# Swap by Swap: A Minibinder for a DUF4426 Domain-Containing Protein from *Reinekea*

The target is the DUF4426 domain-containing protein from *Reinekea*.

Target sequence: MTTLTRLGMLLLTAFISVTVTAEQKVEFEGHELHYIVLNTTEIPPQVAEQYDIVRSGKRAFINLAVLRQTDDGYGTPVSAEISAVQRSLIGQTLDIELAEIREGDAIYYIGTFPIINRETLWFDVTLSVPNGPDYEFSFPQQVWQE

Starting binder, the first baseline: QDELEFKYLLQTHGLSAAQMLKEAKSVVENGEENPDEKIEEIFKEYPGVSDEVKEKAKRYLKKLQ

A model of the two together, with the target as the first chain:
């Protein structure tokens, strides 16, 4: 096999990997962390009122969910001790205050933070599953003011 | 099988998706007339929920009908 043949196969694999990056989850030690960052105006008004979330085009929210993996592949929600820190590219940090929200069997951790328009921010998440693993995960996200 | 997949959607795509899915499922469970039309009206209220989640939900909800 020549170097060019291996490079061509890597390029094909890279295209497939780009489709995988559409999922906002990470797997760790028999668990999954699902994450989403959106503008608070995307939270329906009745939901925002119920959970005391201020809807504003200048504020975003982070929504985190932890599942223990199961043999059927769908997982079981679990509670966790979880923290999130927003970090700018110049190293300024802001602790995000998270609240646990339960909807039926679902367990979410939600916090809001101010949007810095057109800036890519880093989110550092630390979690500990009771009688389970500890995990640290960081991801970049850009959020637009509305 | 399909119920577990729907439960997974509820648990993994955030608070807004969970509320949308619960409202849409209620339309079917209550036996409302024209459920597909009412489900689409519900989905319009949730622009922050991706079309992928909405499509998966519609497939499950159709099977319940």
């Amino acid at each position: 096999m020549t170097t060019l043949t291996r490079l061509g196969m890597l390029l094909l694999t890279a295209f497939i990997s780009v489709t995988v990056t559409a999922e906002q989850k990470v797997e760790f030690e028999g668990h999954e962390l699902h994450y989403i960052v959106l503008n608070t105006t995307e939270i329906p008004p009745q939901v925002a009122e119920q959970y005391d979330i201020v809807r504003s085009g200048k504020r975003a929210f982070i929504n985190l969910a932890v599942l223990r993996q199961t043999d059927d592949g769908y997982g079981t929600p679990v509670s966790a001790e979880i923290s999130a820190v927003q970090r700018s590219l110049i190293g300024q940090t802001l602790d995000i205050e998270l609240a646990e929200i339960r909807e039926g069997d679902a367990i979410y951790y939600i916090g809001t933070f101010p949007i810095i328009n057109r800036e890519t921010l880093w989110f550092d998440v630390t979690l500990s599953v009771p009688n389970g693993p500890d995990y640290e995960f960081s991801f970049p996200q850009q959020v637009w003011q509305e | 099988q399909d119920e577990l997949e729907f439960k997974y959607l509820l648990q993994t795509h955030g608070l807004s998706a969970a509320q949308m899915l619960k409202e849409a499922k209620s339309v079917v469970e209550n036996g409302e007339e024209n459920p597909d039309e009412k489900i689409e009206e519900i989905f319009k209220e949730y622009p922050g929920v991706s079309d992928e989640v909405k499509e998966k939900a519609k497939r499950y909800l159709k099977k319940l009908q």

All structures and binding effects described here are computed predictions; none has been measured.

## Tyrosine in place of Gln11

Q: I'd be much obliged if you could tell me whether tyrosine in place of Gln11 improves the affinity of this binder for the target.

A: Yes, predicted affinity improves plainly, and the swap joins the baseline. Position 11 sits in the binder's first helix, where glutamine touches only the target's Pro77. Tyrosine keeps that contact and adds the target's Leu67, Asp105 and Ala106. The likely reason is size: a broad aromatic ring covers more of this patch than glutamine can. The binder's Tyr8 also gains contact with the target's His34.

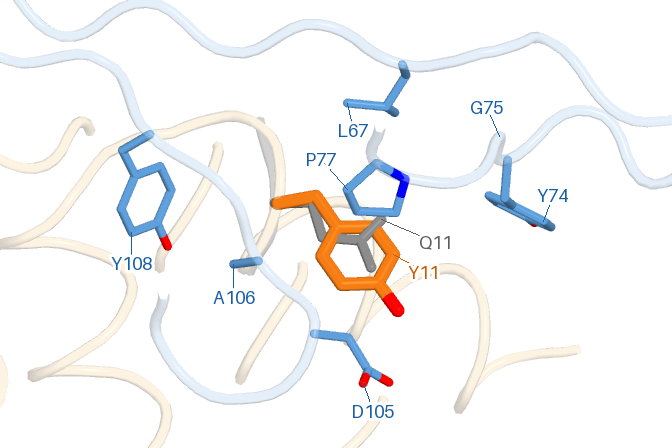
Tyrosine (orange) in place of the binder's Gln11 (gray), with target residues including Leu67, Pro77, Asp105 and Ala106 in blue. Here and below, any dashes link polar atoms that lie close in one sampled model; only those that persist from model to model count as bonds in the text.

## Glutamate in place of Tyr11

Q: How's binding affected by glutamate in place of Tyr11?

A: Negatively, and by a large margin in the prediction, so the baseline keeps its tyrosine. That ring rests against the target's Leu67, Pro77, Asp105 and Ala106. With glutamate, the model can't place the binder on the target with any certainty, so there are no new contacts to read. A plausible cause is charge: glutamate brings a negative group to a spot beside the target's negative Asp105.

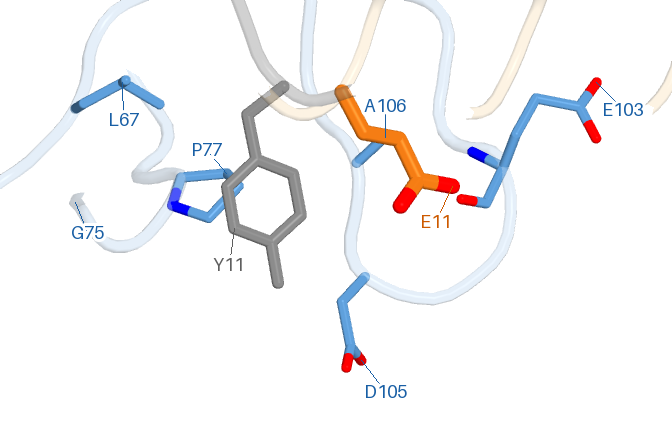
Glutamate in place of the binder's Tyr11, with target residues including Leu67, Pro77, Asp105 and Ala106.

## Phenylalanine in place of Ala18

Q: In what direction, if any, would phenylalanine in place of Ala18 move binding to the target?

A: Downward, and far, by prediction; the baseline is unchanged. Ala18 lies in the binder's second helix, against the target's Tyr108. The modelled complex loses its definition once phenylalanine is there. Size is the probable trouble: alanine is already in contact with the target, which may leave little room for a large ring.

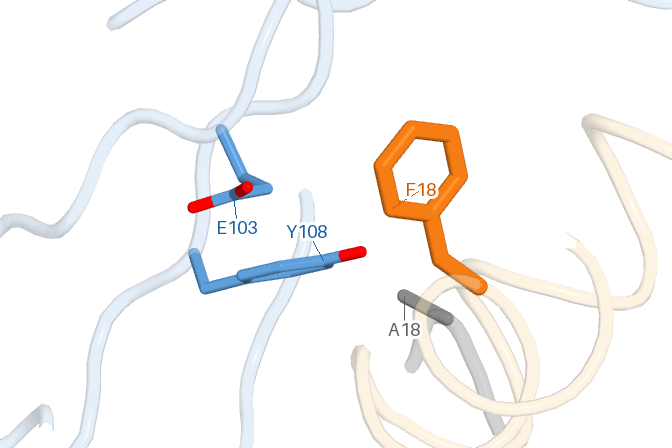
Phenylalanine in place of the binder's Ala18, laid onto the earlier design's pose, with the target's Glu103 and Tyr108.

## Alanine in place of Ser16

Q: Tighter or looser binding after alanine in place of Ser16?

A: Looser, and much looser as predicted, so Ser16 stays in the baseline. This second-helix serine makes only slight contact with the target's Glu42, Ile43 and Pro44. Alanine is about the same size and merely lacks the hydroxyl, yet the model no longer finds a dependable placement. The contacts don't explain so large a drop.

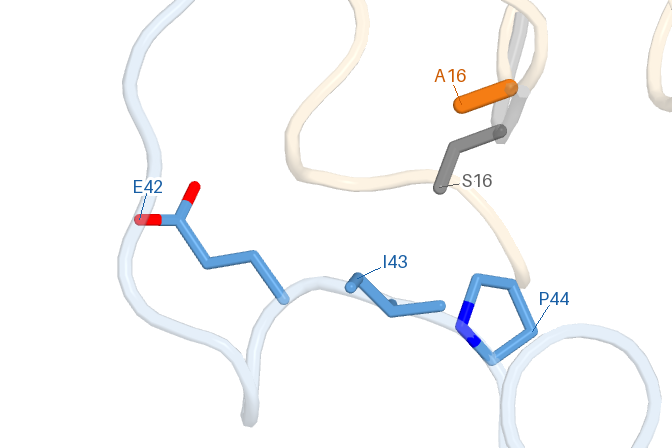
Alanine in place of the binder's Ser16, laid onto the earlier design's pose, with the target's Glu42, Ile43 and Pro44.

## Leucine in place of Ser16

Q: How is the thermodynamic favourability of binding affected by leucine in place of Ser16?

A: It goes up, with a large predicted gain, and leucine enters the baseline. Where serine only grazed the target, leucine settles against Ile43 and Phe61. A longer, greasy side chain probably suits these nonpolar neighbours. Elsewhere, the binder's Tyr46 picks up the target's Val47, while its Tyr8 gives up His34.

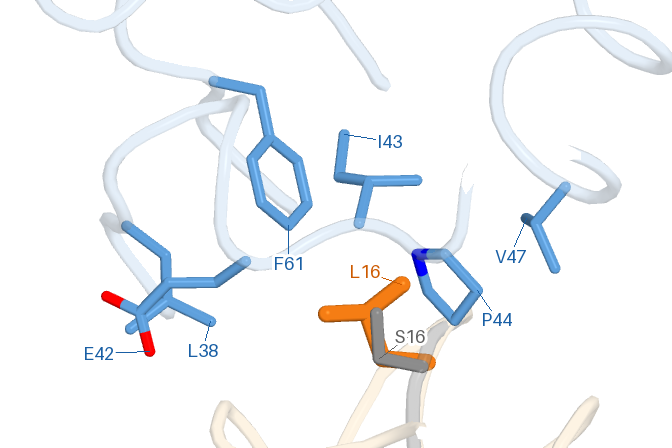
Leucine in place of the binder's Ser16, with target residues including Ile43, Pro44, Val47 and Phe61.

## Alanine in place of Leu10, with lysine in place of Gln19

Q: I'd be much obliged if you could tell me whether alanine in place of Leu10, together with lysine in place of Gln19, improves the affinity of this binder for the target.

A: Yes, there is a plain predicted improvement, and both swaps are carried forward. Position 10, in the first helix, bonds to the target's Tyr108 through its backbone, and that hydrogen bond survives the loss of leucine's side chain. Position 19, in the second helix, already met the target's Val47, Tyr51 and Glu103. Lysine still does, now with a salt bridge to Glu103 and a hydrogen bond to Gln50. The new pairing of opposite charges may help, but the swaps came together, so neither can claim the gain. The binder's Thr12 loses its contact with the target's Leu67.

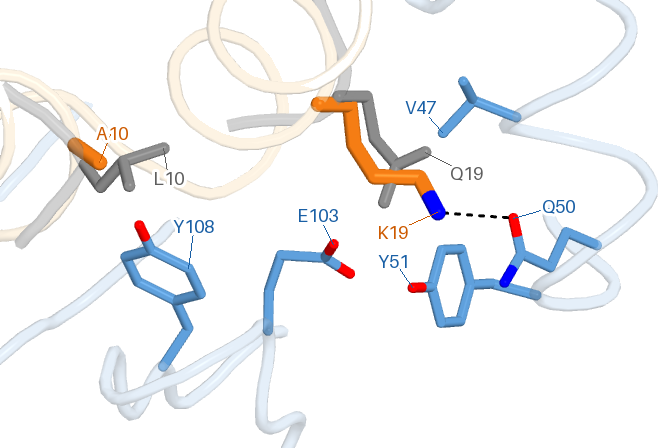
Lysine in place of the binder's Gln19 and alanine in place of its Leu10, with the target's Val47, Gln50, Tyr51, Glu103 and Tyr108.

## Phenylalanine in place of Glu5, with histidine in place of Glu52

Q: How's binding affected by phenylalanine in place of Glu5 and histidine in place of Glu52?

A: Negatively: predicted binding is far worse, and neither swap is kept. Glu5, in the first helix, rests on the target's Tyr74. Glu52, in the fourth helix, lies near the target's Glu23, a pairing of like charges. Removing that repulsion might look helpful, yet the pair leaves the model without a trustworthy complex. The earlier contacts don't say why, or which swap is to blame.

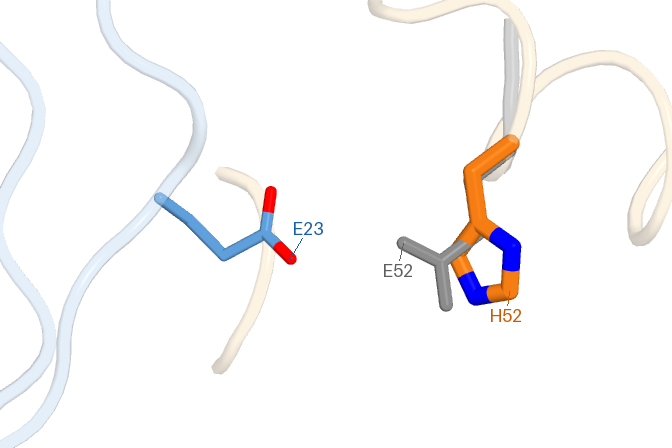
Histidine in place of the binder's Glu52, laid onto the earlier design's pose, with the target's Glu23.

## Glutamine in place of Lys19

Q: In what direction, if any, would glutamine in place of Lys19 move binding to the target?

A: No direction; predicted binding stays about where it was, and the baseline keeps lysine. Glutamine gives up the salt bridge to the target's Glu103 and the bond to Gln50, but it hydrogen-bonds to Tyr51 and Glu103 and still touches Val47. Its polar bonds may make up for the lost charge pairing. Since Ala10 is still present, the result also hints that the earlier paired gain owed little to lysine.

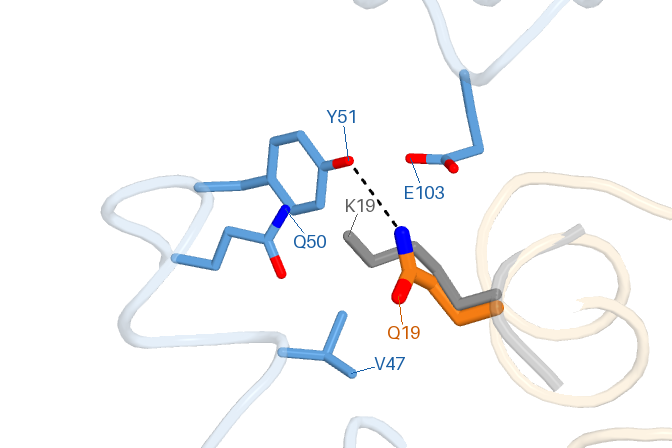
Glutamine in place of the binder's Lys19, with the target's Val47, Gln50, Tyr51 and Glu103.

## Arginine in place of Glu45

Q: Tighter or looser binding after arginine in place of Glu45?

A: Neither, really; the prediction is about level, and the baseline stands. Glu45, in the third helix, has only marginal contact with the target's Pro44, and so does arginine. Even a full reversal of charge probably matters little where the side chain hardly meets the target.

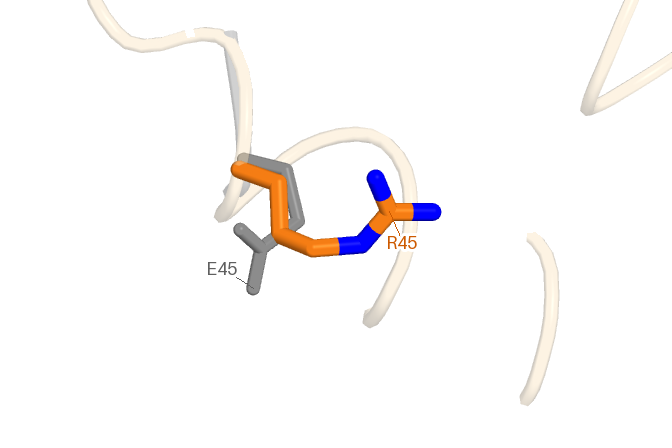
Arginine in place of the binder's Glu45, with no target residue close enough to be drawn.

## Leucine in place of Lys19

Q: How is the thermodynamic favourability of binding affected by leucine in place of Lys19?

A: It is essentially unaffected in the prediction, and lysine remains in the baseline. Leucine can't form the salt bridge to the target's Glu103 or the hydrogen bond to Gln50, and contact with Tyr51 goes too. It does stay against Val47 and Glu103. Lysine, glutamine and leucine all touch those two residues, which may be why the position tolerates each of them.

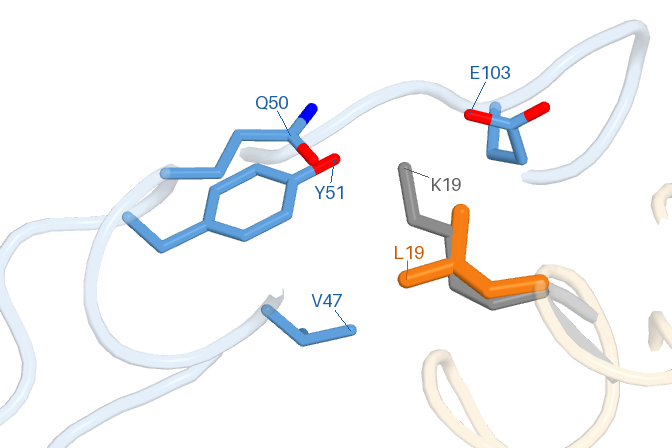
Leucine in place of the binder's Lys19, with the target's Val47, Gln50, Tyr51 and Glu103.

## Tyrosine in place of Leu15

Q: I'd be much obliged if you could tell me whether tyrosine in place of Leu15 improves the affinity of this binder for the target.

A: No, predicted affinity drops sharply, and leucine stays. Leu15, in the second helix, nestles among the target's Tyr51, Ile101, Tyr108 and Ile110, while its backbone bonds to Asn63. Tyrosine keeps all of this and even adds a hydrogen bond to Tyr51 and contact with Glu103. Its neighbours lose out, however: the binder's Gly14 drops its backbone hydrogen bond to Tyr108, and Lys19 drops its bond to Gln50 and its packing against Glu103. The bulkier side chain may be disturbing the fit around it.

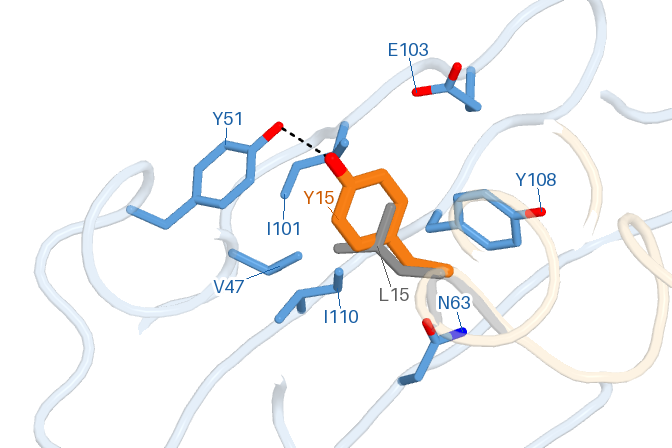
Tyrosine in place of the binder's Leu15, with target residues including Tyr51, Asn63, Ile101, Tyr108 and Ile110.

## Alanine in place of Tyr8

Q: How's binding affected by alanine in place of Tyr8?

A: It isn't, really; predicted binding is about the same, and the baseline keeps tyrosine. Tyr8, in the first helix, touches the target's Leu67 and Tyr74. Alanine is too short to keep Leu67 but still meets Tyr74. The lost ring contact seems to be worth little here.

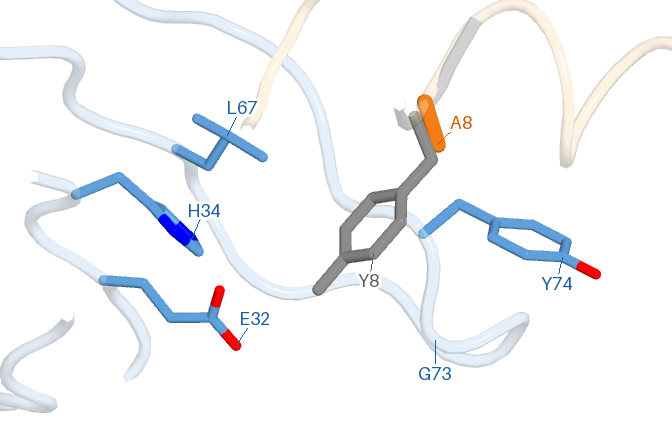
Alanine in place of the binder's Tyr8, with target residues including Leu67 and Tyr74.

## Tryptophan in place of Gln1, with leucine in place of Tyr8

Q: In what direction, if any, would tryptophan in place of Gln1, along with leucine in place of Tyr8, move binding to the target?

A: Downward, by a large predicted margin, so both swaps are dropped. Gln1, in a loop at the start of the chain, hydrogen-bonds to the target's Tyr74, which Tyr8 also touches. With both changed, the model gives no reliable arrangement. Alanine was tolerated at position 8, so suspicion leans towards tryptophan, perhaps through loss of glutamine's hydrogen bond, but nothing here separates the two.

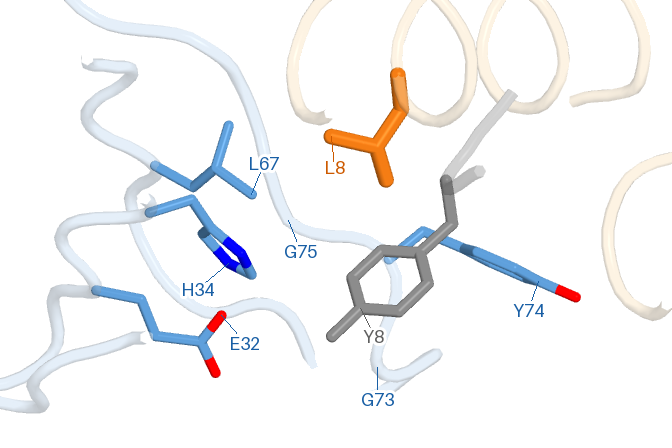
Leucine in place of the binder's Tyr8, with target residues including Leu67 and Tyr74.

## Serine in place of Leu15, with methionine in place of Ala18

Q: Tighter or looser binding after serine in place of Leu15 and methionine in place of Ala18?

A: Looser, and by a lot as predicted; the baseline holds. Leu15 sits among the target's Tyr51, Ile101, Tyr108 and Ile110, and Ala18 touches Glu103 and Tyr108. The altered pair yields no placement worth trusting. Small, polar serine is probably a poor filler for leucine's nonpolar surroundings, though methionine's share of the loss is unknown.

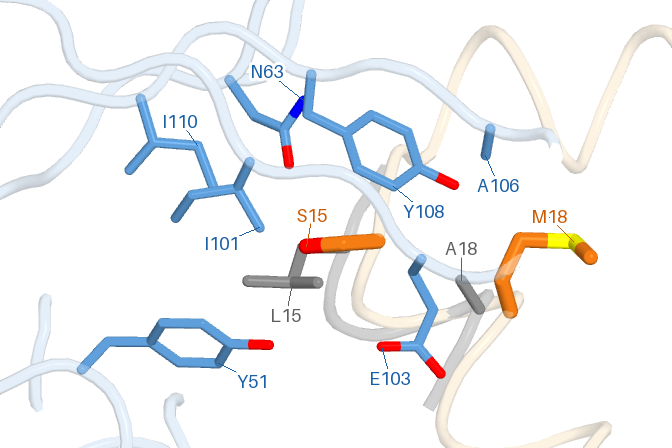
Serine in place of the binder's Leu15 and methionine in place of its Ala18, laid onto the earlier design's pose, with target residues including Tyr51, Ile101, Tyr108 and Ile110.

## Lysine in place of Leu15

Q: How is the thermodynamic favourability of binding affected by lysine in place of Leu15?

A: It goes down, again by a large predicted amount, and leucine keeps its place. This candidate changes position 15 alone, and the model still loses track of how the binder sits. Lysine's positive charge is likely to be unwelcome beside the target's Ile101 and Ile110.

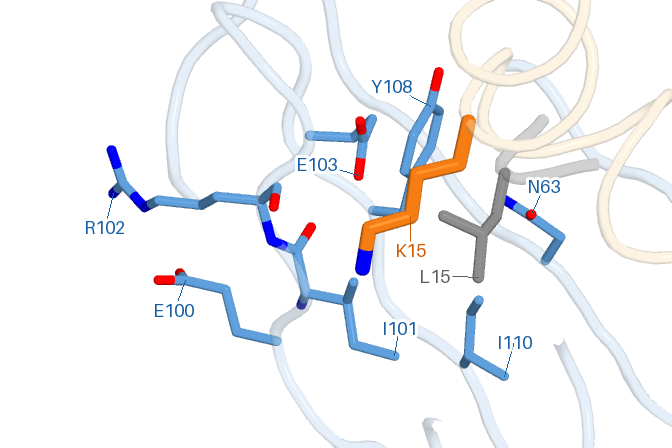
Lysine in place of the binder's Leu15, laid onto the earlier design's pose, with target residues including Asn63, Ile101, Tyr108 and Ile110.

## Valine in place of Glu5, with phenylalanine in place of Tyr8

Q: I'd be much obliged if you could tell me whether valine in place of Glu5, with phenylalanine in place of Tyr8, improves the affinity of this binder for the target.

A: No, predicted affinity falls steeply, and the baseline is untouched. Both original residues touch the target's Tyr74, and Tyr8 reaches Leu67 as well. Phenylalanine only removes tyrosine's hydroxyl, yet the pair leaves the predicted complex unresolved. The contacts don't account for this, and the two effects can't be told apart.

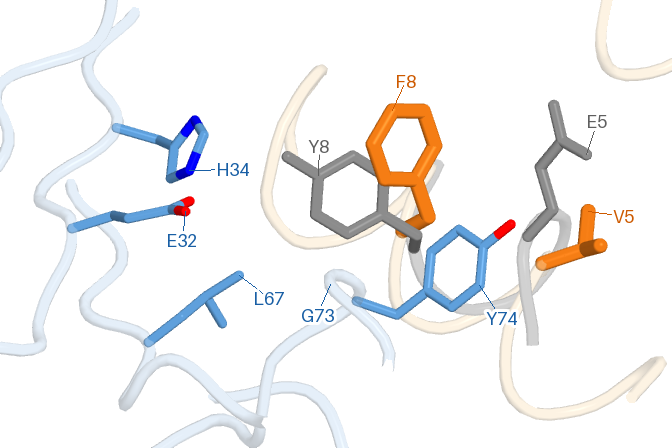
Phenylalanine in place of the binder's Tyr8 and valine in place of its Glu5, laid onto the earlier design's pose, with target residues including Leu67 and Tyr74.

## Aspartate in place of Leu4

Q: How's binding affected by aspartate in place of Leu4?

A: It isn't, really; the prediction barely moves, and leucine stays in the baseline. Leu4, near the start of the first helix, lies against the target's Tyr74. Aspartate does too, although it brings a negative charge close to the target's Asp72. The surviving contact with Tyr74 may offset that mild repulsion.

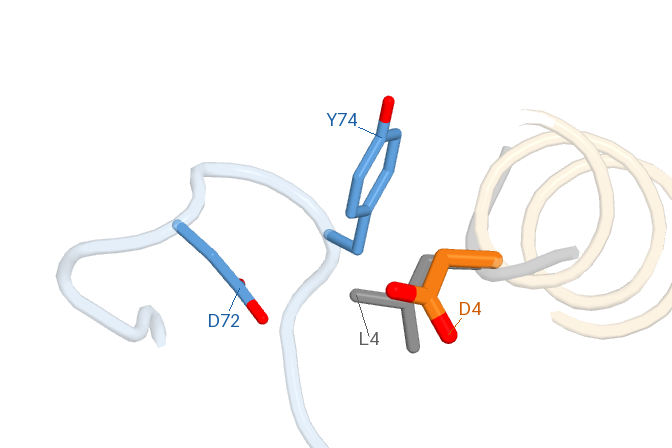
Aspartate in place of the binder's Leu4, with the target's Asp72 and Tyr74.

## Isoleucine in place of Glu5, with leucine in place of Tyr11

Q: In what direction, if any, would isoleucine in place of Glu5, together with leucine in place of Tyr11, move binding to the target?

A: Downward, and far, in the prediction; neither swap is kept. Glu5 touches the target's Tyr74, while Tyr11 covers Leu67, Pro77, Asp105 and Ala106. The model can't say with assurance where this candidate would sit. Leucine lacks tyrosine's broad ring, which may cost contact at position 11, but the swap at Glu5 could be equally responsible.

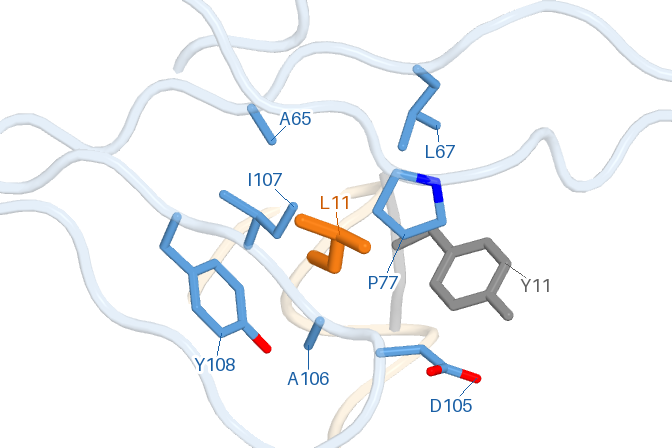
Leucine in place of the binder's Tyr11, with target residues including Leu67, Pro77, Asp105 and Ala106.

## The best design

The best design carries Ala10, Tyr11, Leu16 and Lys19, and its predicted binding is far better than the starting binder's.

Final binder: QDELEFKYLAYTHGLLAAKMLKEAKSVVENGEENPDEKIEEIFKEYPGVSDEVKEKAKRYLKKLQ

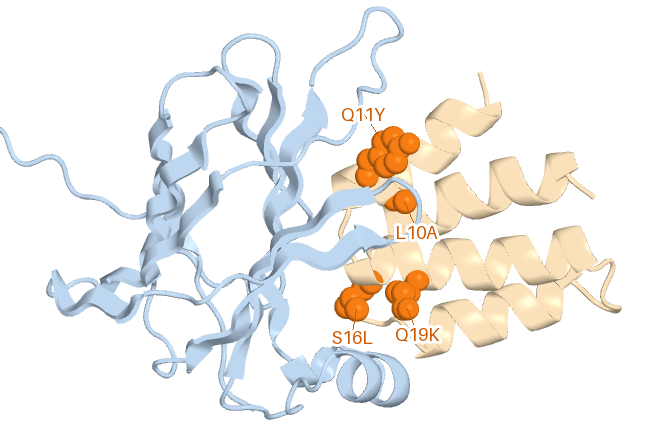
The whole final complex, with the target in pale blue, the binder in pale orange, and the side chains that differ from the start as orange spheres.

## What this target wants from a binder

Q: Which positions carry the interface, and what does each need?

A: The predictions favor leucine at position 15, amid the target's Tyr51, Ile101, Tyr108 and Ile110. Tyrosine and lysine each fail there alone, and serine fails as part of a pair. Position 16 favors leucine, which reaches the target's Ile43 and Phe61; serine is much weaker and alanine worse still. Position 11 favors tyrosine, whose ring spans the target's Leu67, Pro77, Asp105 and Ala106.

Q: Where is there freedom?

A: Position 19 accepts lysine, glutamine or leucine almost equally. Leu4 can become aspartate, Tyr8 alanine and Glu45 arginine with little predicted change. Alanine at position 10 looks at least acceptable, since its backbone bond to the target's Tyr108 remains.

Q: What is best avoided?

A: Avoid a negative charge at position 11, near the target's Asp105, and a large ring at position 18, beside Tyr108. Keeping Glu5 is the cautious choice: phenylalanine, valine and isoleucine all accompany large predicted losses there, but always alongside a second swap, so the fault isn't proven. The same doubt covers tryptophan at position 1, and leucine or phenylalanine at position 8.